Designing a minibinder against a Helicobacter transcriptional repressor

The target is a transcriptional repressor from an unclassified Helicobacter: MIIRRWVVSKAVFTEILKEKKLKITPQRIAILEELEKNGHSSVDDIFNRIKPKVPSVSLATVYKNILTLQSVNILKSVKTPTHKQKYEINIKPHVHLFCKICENLEDFAIDTKEFQEYCRKQSSYHCIEEVSVLLTGICKKCAK

The starting design is an 89-residue minibinder: HDMPEFMRNANKKELLEMVEMDEKAVKQMEKLGVDPKFLKRVRRKIRRMRKILENFKDSDLKAKEEFHNLFMEIAQNPQWLKGQLKIDQ

Backbone model:
Amino acid sequence: MIIRRWVVSKAVFTEILKEKKLKITPQRIAILEELEKNGHSSVDDIFNRIKPKVPSVSLATVYKNILTLQSVNILKSVKTPTHKQKYEINIKPHVHLFCKICENLEDFAIDTKEFQEYCRKQSSYHCIEEVSVLLTGICKKCAK
Amino acid sequence: HDMPEFMRNANKKELLEMVEMDEKAVKQMEKLGVDPKFLKRVRRKIRRMRKILENFKDSDLKAKEEFHNLFMEIAQNPQWLKGQLKIDQ
Repeated sequence: MIIRRWVVSKAVFTEILKEKKLKITPQRIAILEELEKNGHSSVDDIFNRIKPKVPSVSLATVYKNILTLQSVNILKSVKTPTHKQKYEINIKPHVHLFCKICENLEDFAIDTKEFQEYCRKQSSYHCIEEVSVLLTGICKKCAK
Repeated sequence: HDMPEFMRNANKKELLEMVEMDEKAVKQMEKLGVDPKFLKRVRRKIRRMRKILENFKDSDLKAKEEFHNLFMEIAQNPQWLKGQLKIDQ
């Protein structure tokens, strides 16, 4: 199953960049591939992981590319109560599980569209474009 | 608004690199016909970022926060984002 994700994600990332009218560059592909592999990551983590693959890249270049990718909604920021700013690829609906003991952040695949529509109906807004959900608790490892 | 870990650890040379990247982008946007009034406002912010660096000490977290705030005001501006898309095309 991991092999399937990598094969699809490279072709998908090229198509997503083209659709958003962004140049397809080694550093942008590397950023997206690292986020697909490792999930929500900080700028520092992303830089450290791609530096061996793109040795000429600077941290400033990585940061600026992440912000550009976020601005066109390819990436989104991940909110946690106490963590550094993290980013993730914005392609599948899911929620986040945060352990208050070890501070680990997991993805939990759930379709949030029905919840998003419920929120729209309860609000004064004409449109709600996004819902972000954080579930805080204690993971199995820390509960032992 | 939250300052990344690399900003807390950055030296003057690394912050100057961020300024120089924005200055290069401003020159490219000017050639592509991006609104000159907007670019004037961006240049003012870049000058403020450079001024922060003139008496900069690598341990000055308050100066780094001010620098990062100016950087983010530019990076998150919708007109800047449109200009970046023009550069990419």

The site is mostly helical. The target's Val43, Leu59, Ala60, Tyr63 and Leu67 form a largely nonpolar surface, met by binder residues including Phe6, Met18, Met21, Phe71 and Met72. Among the target's charged residues, Asp44 faces the binder's first helix, Lys64 pairs with binder Asp22, and Arg28 pairs with binder Asp88. Every structure and every verdict on binding here is computed rather than measured. Each step alters the baseline, meaning the best design so far.

1. What happens with D88Y, in the binder's fifth helix? Predicted binding is sharply reduced. Asp88 lies against the target's Leu22 and Lys23 and forms a salt bridge with its Arg28, whereas tyrosine keeps only the Lys23 contact. A neutral ring cannot replace that charge pairing, which probably explains much of the loss.

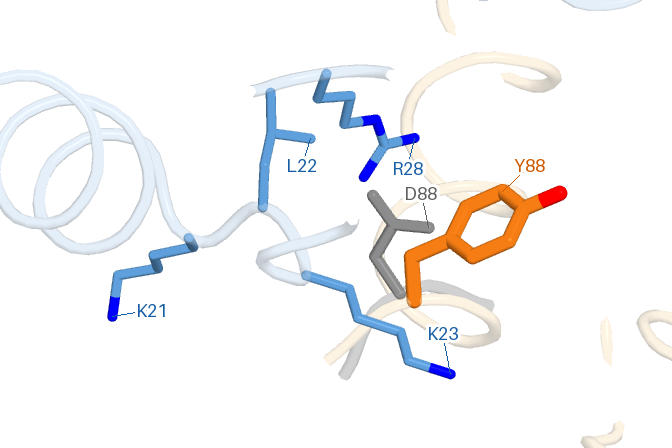
D88Y near target Leu22, Lys23 and Arg28, with the old side chain gray, the new one orange and target residues blue. Each close-up shows one of several predicted models, with close polar atoms joined by dashes; some don't hold up in repeat predictions, and the text doesn't count them.

2. How does E5K+E17D, in the first and second helices, fare? Predicted affinity is lower. Glu5 rests against target Asp44, and lysine replaces this with a backbone hydrogen bond to the same residue. Shortening Glu17 removes its faint contact with target Ser58. This step alone cannot divide the cost between the substitutions.

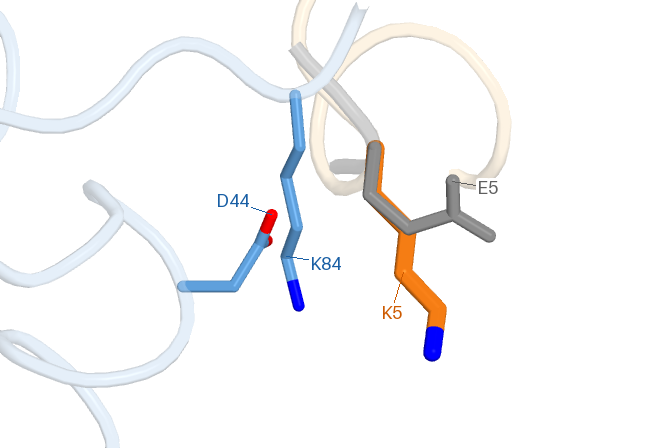
E5K with target Asp44 and Lys84.

3. What about E5D, which keeps the charge on a shorter side chain? Predicted binding is essentially unchanged. Where Glu5 leans on target Asp44, Asp5 brings its negative charge close to that acid but also forms a salt bridge with target Lys84. Repulsion and attraction may roughly cancel. The baseline keeps Glu5.

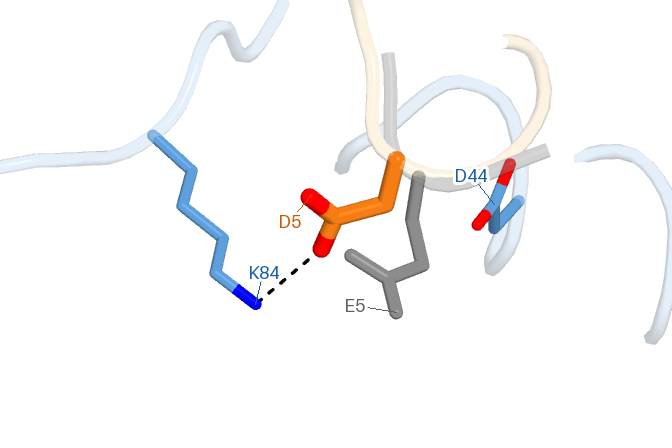
E5D beside target Asp44 and Lys84.

4. What follows from E5K+F6D, at adjacent positions in the first helix? The modelled interaction gets much weaker, and the binder can no longer be placed reliably, so there are no new contacts to interpret. In the baseline, Phe6 sits against the target's Val43, Leu59 and Tyr63. An acid on that surface, next to target Asp44, is plausibly costly, though E5K may contribute.

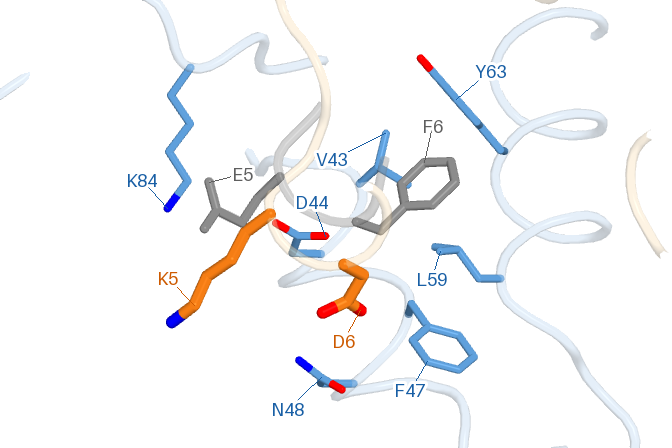
E5K+F6D with target Val43, Asp44, Leu59, Tyr63 and Lys84.

5. How does the design respond to P4V, in the loop before the first helix? The substitution is predicted to be deleterious. Valine keeps proline's contact with target Tyr63 and also reaches target Val43, but binder Phe6 loses its own contact with Val43. The new side chain may simply be displacing a neighbor.

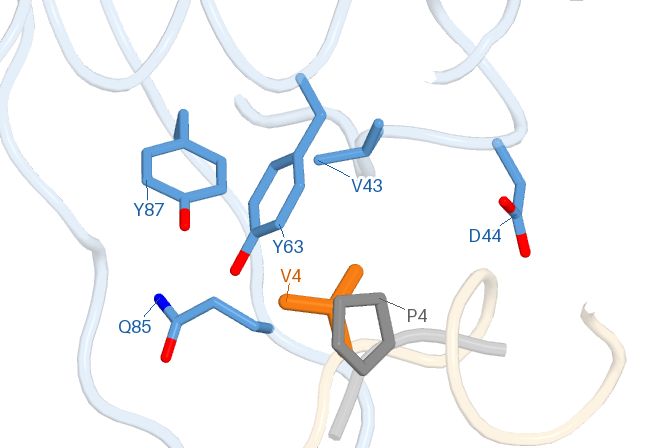
P4V among target Val43, Asp44 and Tyr63.

6. Where does E5Q+E17D leave us? Predicted binding is reduced. Gln5 stays against target Asp44 and adds a backbone hydrogen bond to it, while Asp17 gives up the glancing contact with target Ser58. These small shifts do not readily explain the result, although losing the negative charge at position 5 could matter.

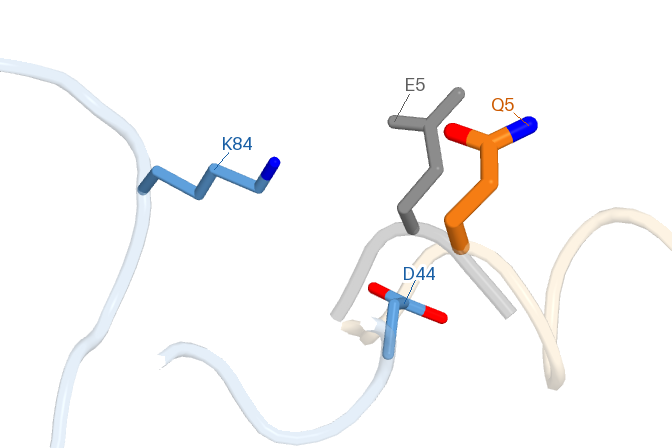
E5Q with target Asp44 and Lys84.

7. What does E5K do on its own? It is predicted to weaken binding. Lysine touches target Asp44 just as glutamate does, so the contacts offer no clear cause. One might expect a positive charge to suit Asp44, but target Lys84 is also nearby. A preference for an acid here would fit both this result and the tolerated aspartate.

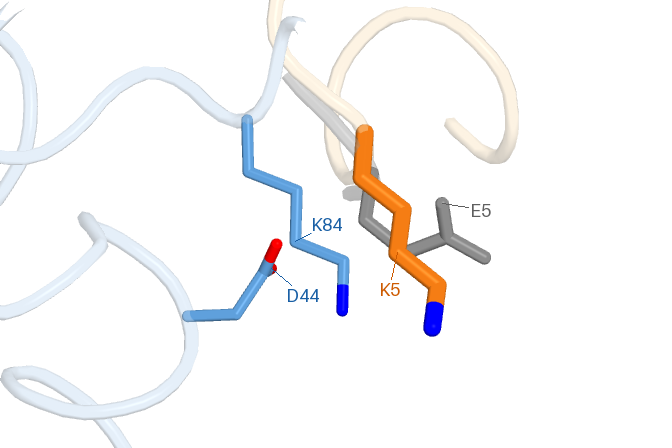
E5K beside target Asp44 and Lys84.

8. What should we expect from P4N+E17D? The modelled interaction gets weaker. Asparagine trades proline's nonpolar contact with target Tyr63 for a hydrogen bond, and binder residue 17 now grazes target Ala60 instead of Ser58. The charge of binder Glu5 also ends up near target Asp44. That repulsion may contribute, but neither substitution is isolated.

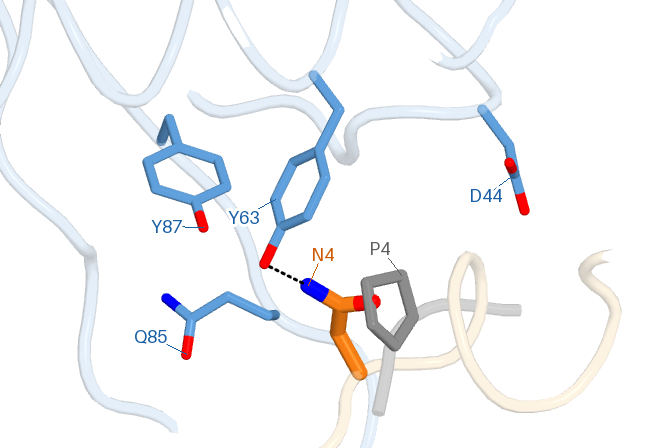
P4N with target Asp44, Tyr63, Gln85 and Tyr87.

9. How does M18Q+Q84N, in the second and fifth helices, turn out? Predicted affinity is far lower. Met18 covers the target's Ala60 and Tyr63, while glutamine reaches only Ala60. Among other shifts, binder His68 loses its hydrogen bond to Tyr63. Asn84 gains one to target Lys64, which Gln84 only brushes. A polar amide on the nonpolar patch is the likelier problem, though the pair leaves this unproven.

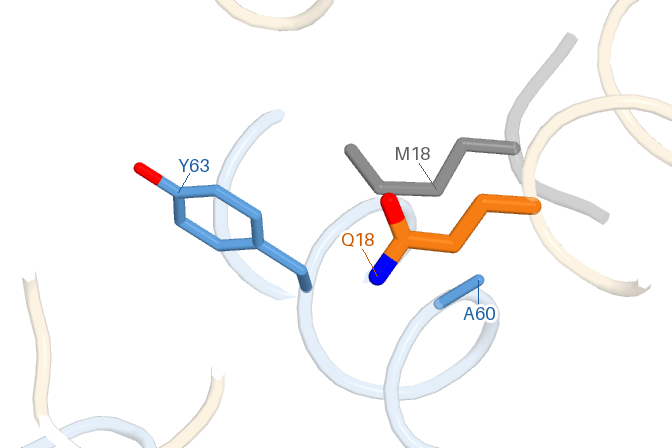
M18Q with target Ala60 and Tyr63.

10. What comes of F6H+M21Y, in the first and second helices? The pair is predicted to be deleterious. His6 hydrogen-bonds to the target's Asp44 and Asn48 and touches its Phe47 and Leu59, but lacks phenylalanine's contacts with Val43 and Tyr63. Tyr21 keeps target Thr61 and Lys64 while losing Ala60, and binder Phe71 leaves target Leu67. The added hydrogen bonds apparently do not repay the lost packing.

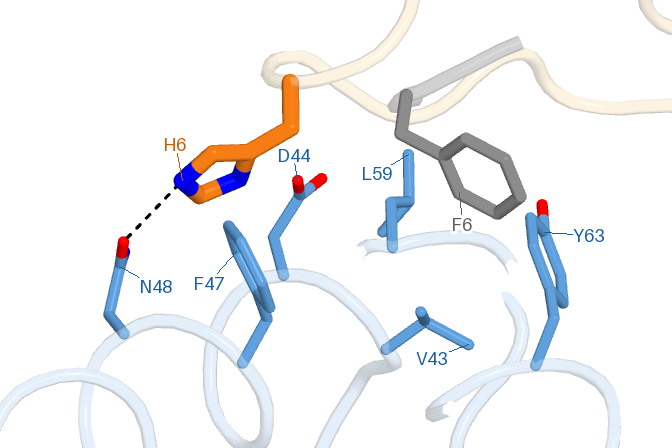
F6H among target Val43, Asp44, Phe47, Asn48, Leu59 and Tyr63.

11. What if two acids become hydrophobic, with D22F+D88M? Predicted binding is greatly reduced, and no dependable arrangement of the complex emerges. Neither new side chain can form the baseline's salt bridges, from Asp22 to target Lys64 and from Asp88 to target Arg28. Removing both is a likely cause, consistent with step 1.

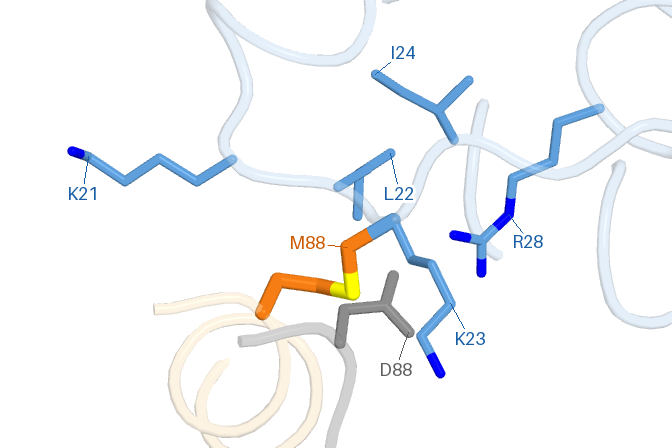
D88M near target Leu22, Lys23 and Arg28.

12. What is the effect of E17R+D22V, both in the second helix? Predicted affinity is lower. Arg17 only skims target Ser58, as glutamate does, while Val22 loses the salt bridge to target Lys64 and finds no lasting partner. The contacts point toward the missing bridge, although the charge reversal at position 17 may also count.

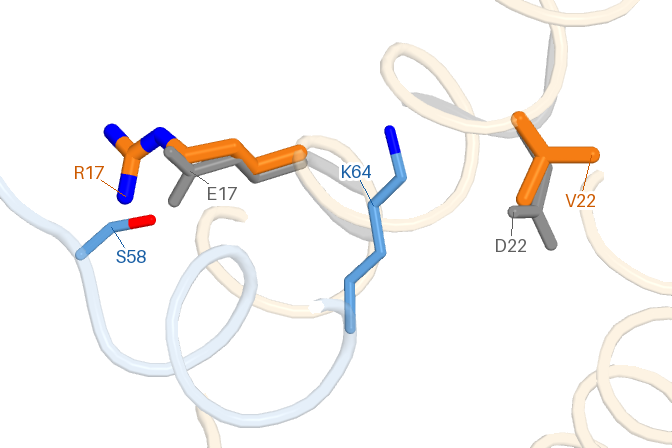
E17R+D22V with target Ser58 and Lys64.

13. How does P4D+F6A, around the start of the first helix, compare? Predicted binding is improved. Asp4 hydrogen-bonds to target Tyr63, which proline merely touches. Ala6 gives up target Val43 and Tyr63 but sits against Asp44 and Leu59. The binder's Met7, Met18 and Leu85 gain contacts with target Tyr63, Leu59 and Val72 respectively, while its His68 leaves Tyr63 and its Met21 leaves Thr61. Removing the bulky ring may let the interface settle differently, but the credit belongs to the pair. Both substitutions enter the baseline.

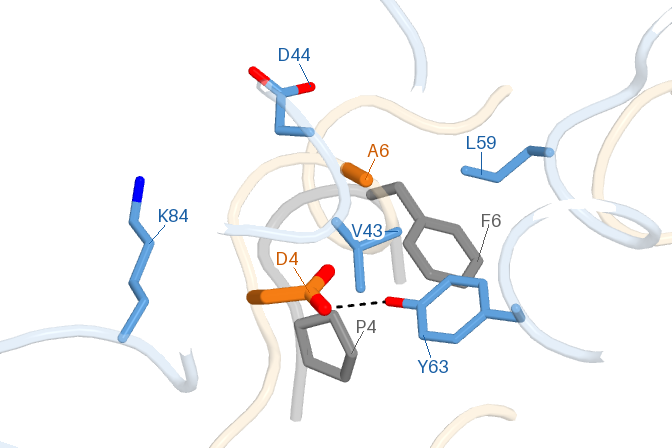
P4D+F6A with target Val43, Asp44, Leu59 and Tyr63.

14. On this new baseline, what does D2E+M18I do? It is predicted to be about neutral. In the opening loop, Glu2 reaches target His83, where Asp2 has no consistent partner. Branched Ile18 keeps target Ala60 but loses Leu59 and Tyr63. Binder Ala6 also leaves Leu59, while binder Asp4 settles against Tyr63. Gains may offset losses, and neither substitution is kept.

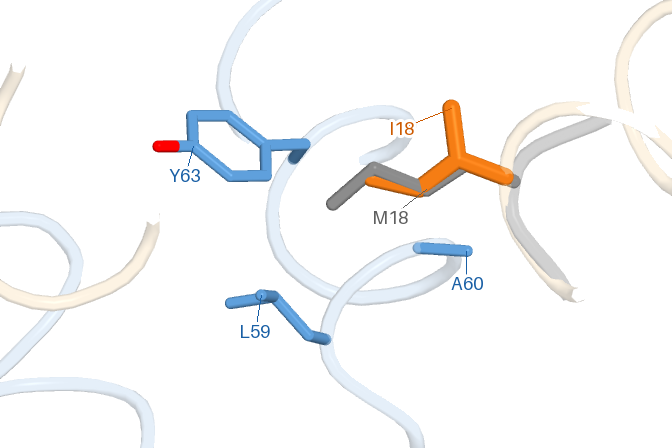
M18I with target Leu59, Ala60 and Tyr63.

15. What happens when A6K+L81R adds positive charge to the first and fifth helices? The modelled interaction gets weaker. Lys6 retains target Leu59, reaches Phe47 and hydrogen-bonds to Asn48, while binder Met18 loses Leu59. Arg81 meets target Ser71, as leucine does. The long lysine may disturb the arrangement around alanine, but arginine could share the cost.

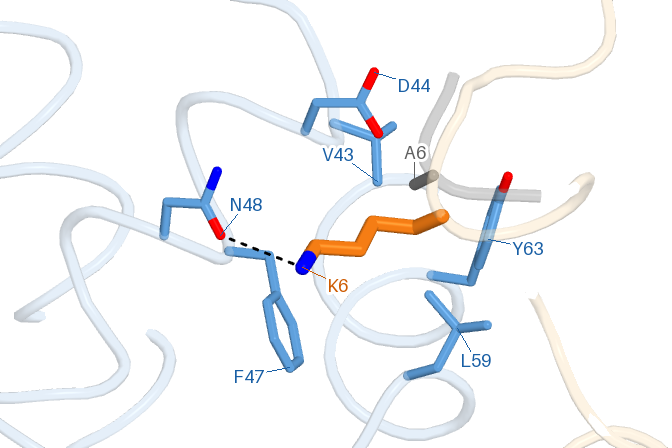
A6K among target Asp44, Phe47, Asn48 and Leu59.

16. And L85K, further along the fifth helix? This is predicted to weaken binding. Leu85 nestles against target Val72, whereas lysine hardly reaches it, and binder Glu5 also loses its packing against target Asp44. A charged side chain is probably a poorer partner than leucine for the nonpolar valine.

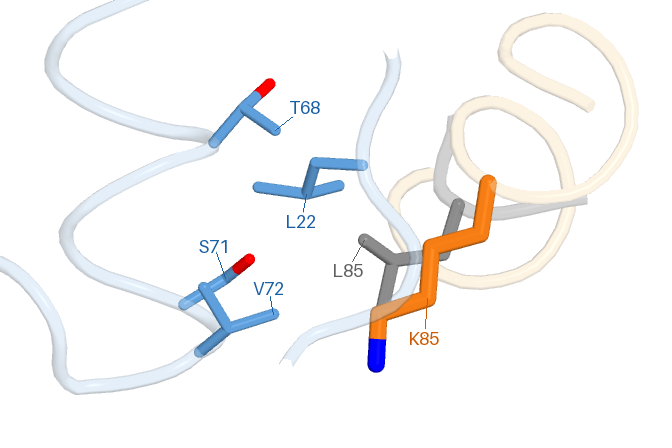
L85K with target Leu22, Thr68, Ser71 and Val72.

17. What does E5K+Q89M, which includes the binder's C-terminal residue, bring? Predicted binding is reduced. Lys5 has only a marginal contact with target Asp44, though binder Ala6 gains a backbone hydrogen bond there. Residue 89 stays peripheral, brushing target Lys23 instead of Lys21. The result agrees with E5K alone on the earlier baseline, but leaves methionine's effect unknown.

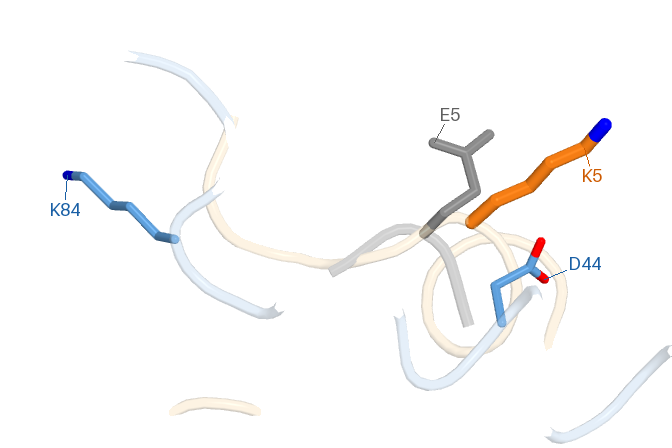
E5K near target Asp44 and Lys84.

18. How does M18F, in the second helix, fare? It is predicted to strengthen binding. Phenylalanine meets the same target residues as methionine, namely Leu59, Ala60 and Tyr63, and its broad, rigid ring may fill that surface better. Binder Asp4 now touches target Val43, and the binder's Glu5 and Ala6 gain backbone hydrogen bonds with target Asp44, though Glu5 no longer rests against it. Phe18 joins the baseline.

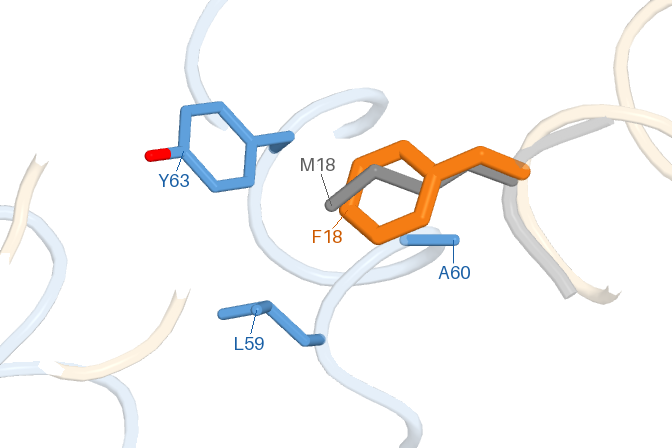
M18F with target Leu59, Ala60 and Tyr63.

The best design carries P4D+F6A+M18F, with a confidently modelled interface and higher predicted affinity than the start: HDMDEAMRNANKKELLEFVEMDEKAVKQMEKLGVDPKFLKRVRRKIRRMRKILENFKDSDLKAKEEFHNLFMEIAQNPQWLKGQLKIDQ

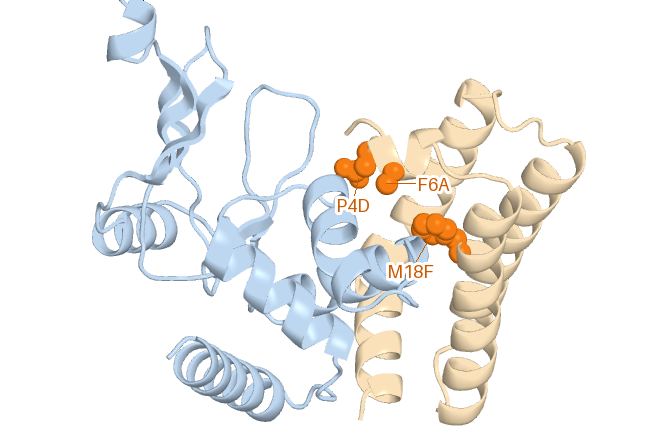
The final complex, with the target pale blue, the binder pale orange and the side chains of P4D+F6A+M18F as orange spheres.

What, then, does this target want from a binder? The predictions favor nonpolar cover over its Leu59, Ala60, Tyr63 and Leu67, supplied by the binder's Met7, Phe18, Met21, Phe71 and Met72. At binder position 18, phenylalanine is preferred to methionine. Around the first helix, they favor Asp4 together with a small Ala6, giving a hydrogen bond to target Tyr63, and an acid at position 5 near target Asp44 and Lys84.

Elsewhere, the predictions favor binder Asp88 for target Arg28 and a hydrophobic Leu85 for target Val72. Binder Asp22 seems worth keeping too, although it is only changed in pairs and its salt bridge to target Lys64 is not among the final contacts. They argue against lysine at binder position 5 or 85, valine at 4 and tyrosine at 88. On the less direct evidence of paired substitutions, they also discourage glutamine at 18 and aspartate, histidine or lysine at 6, even where new hydrogen bonds appear.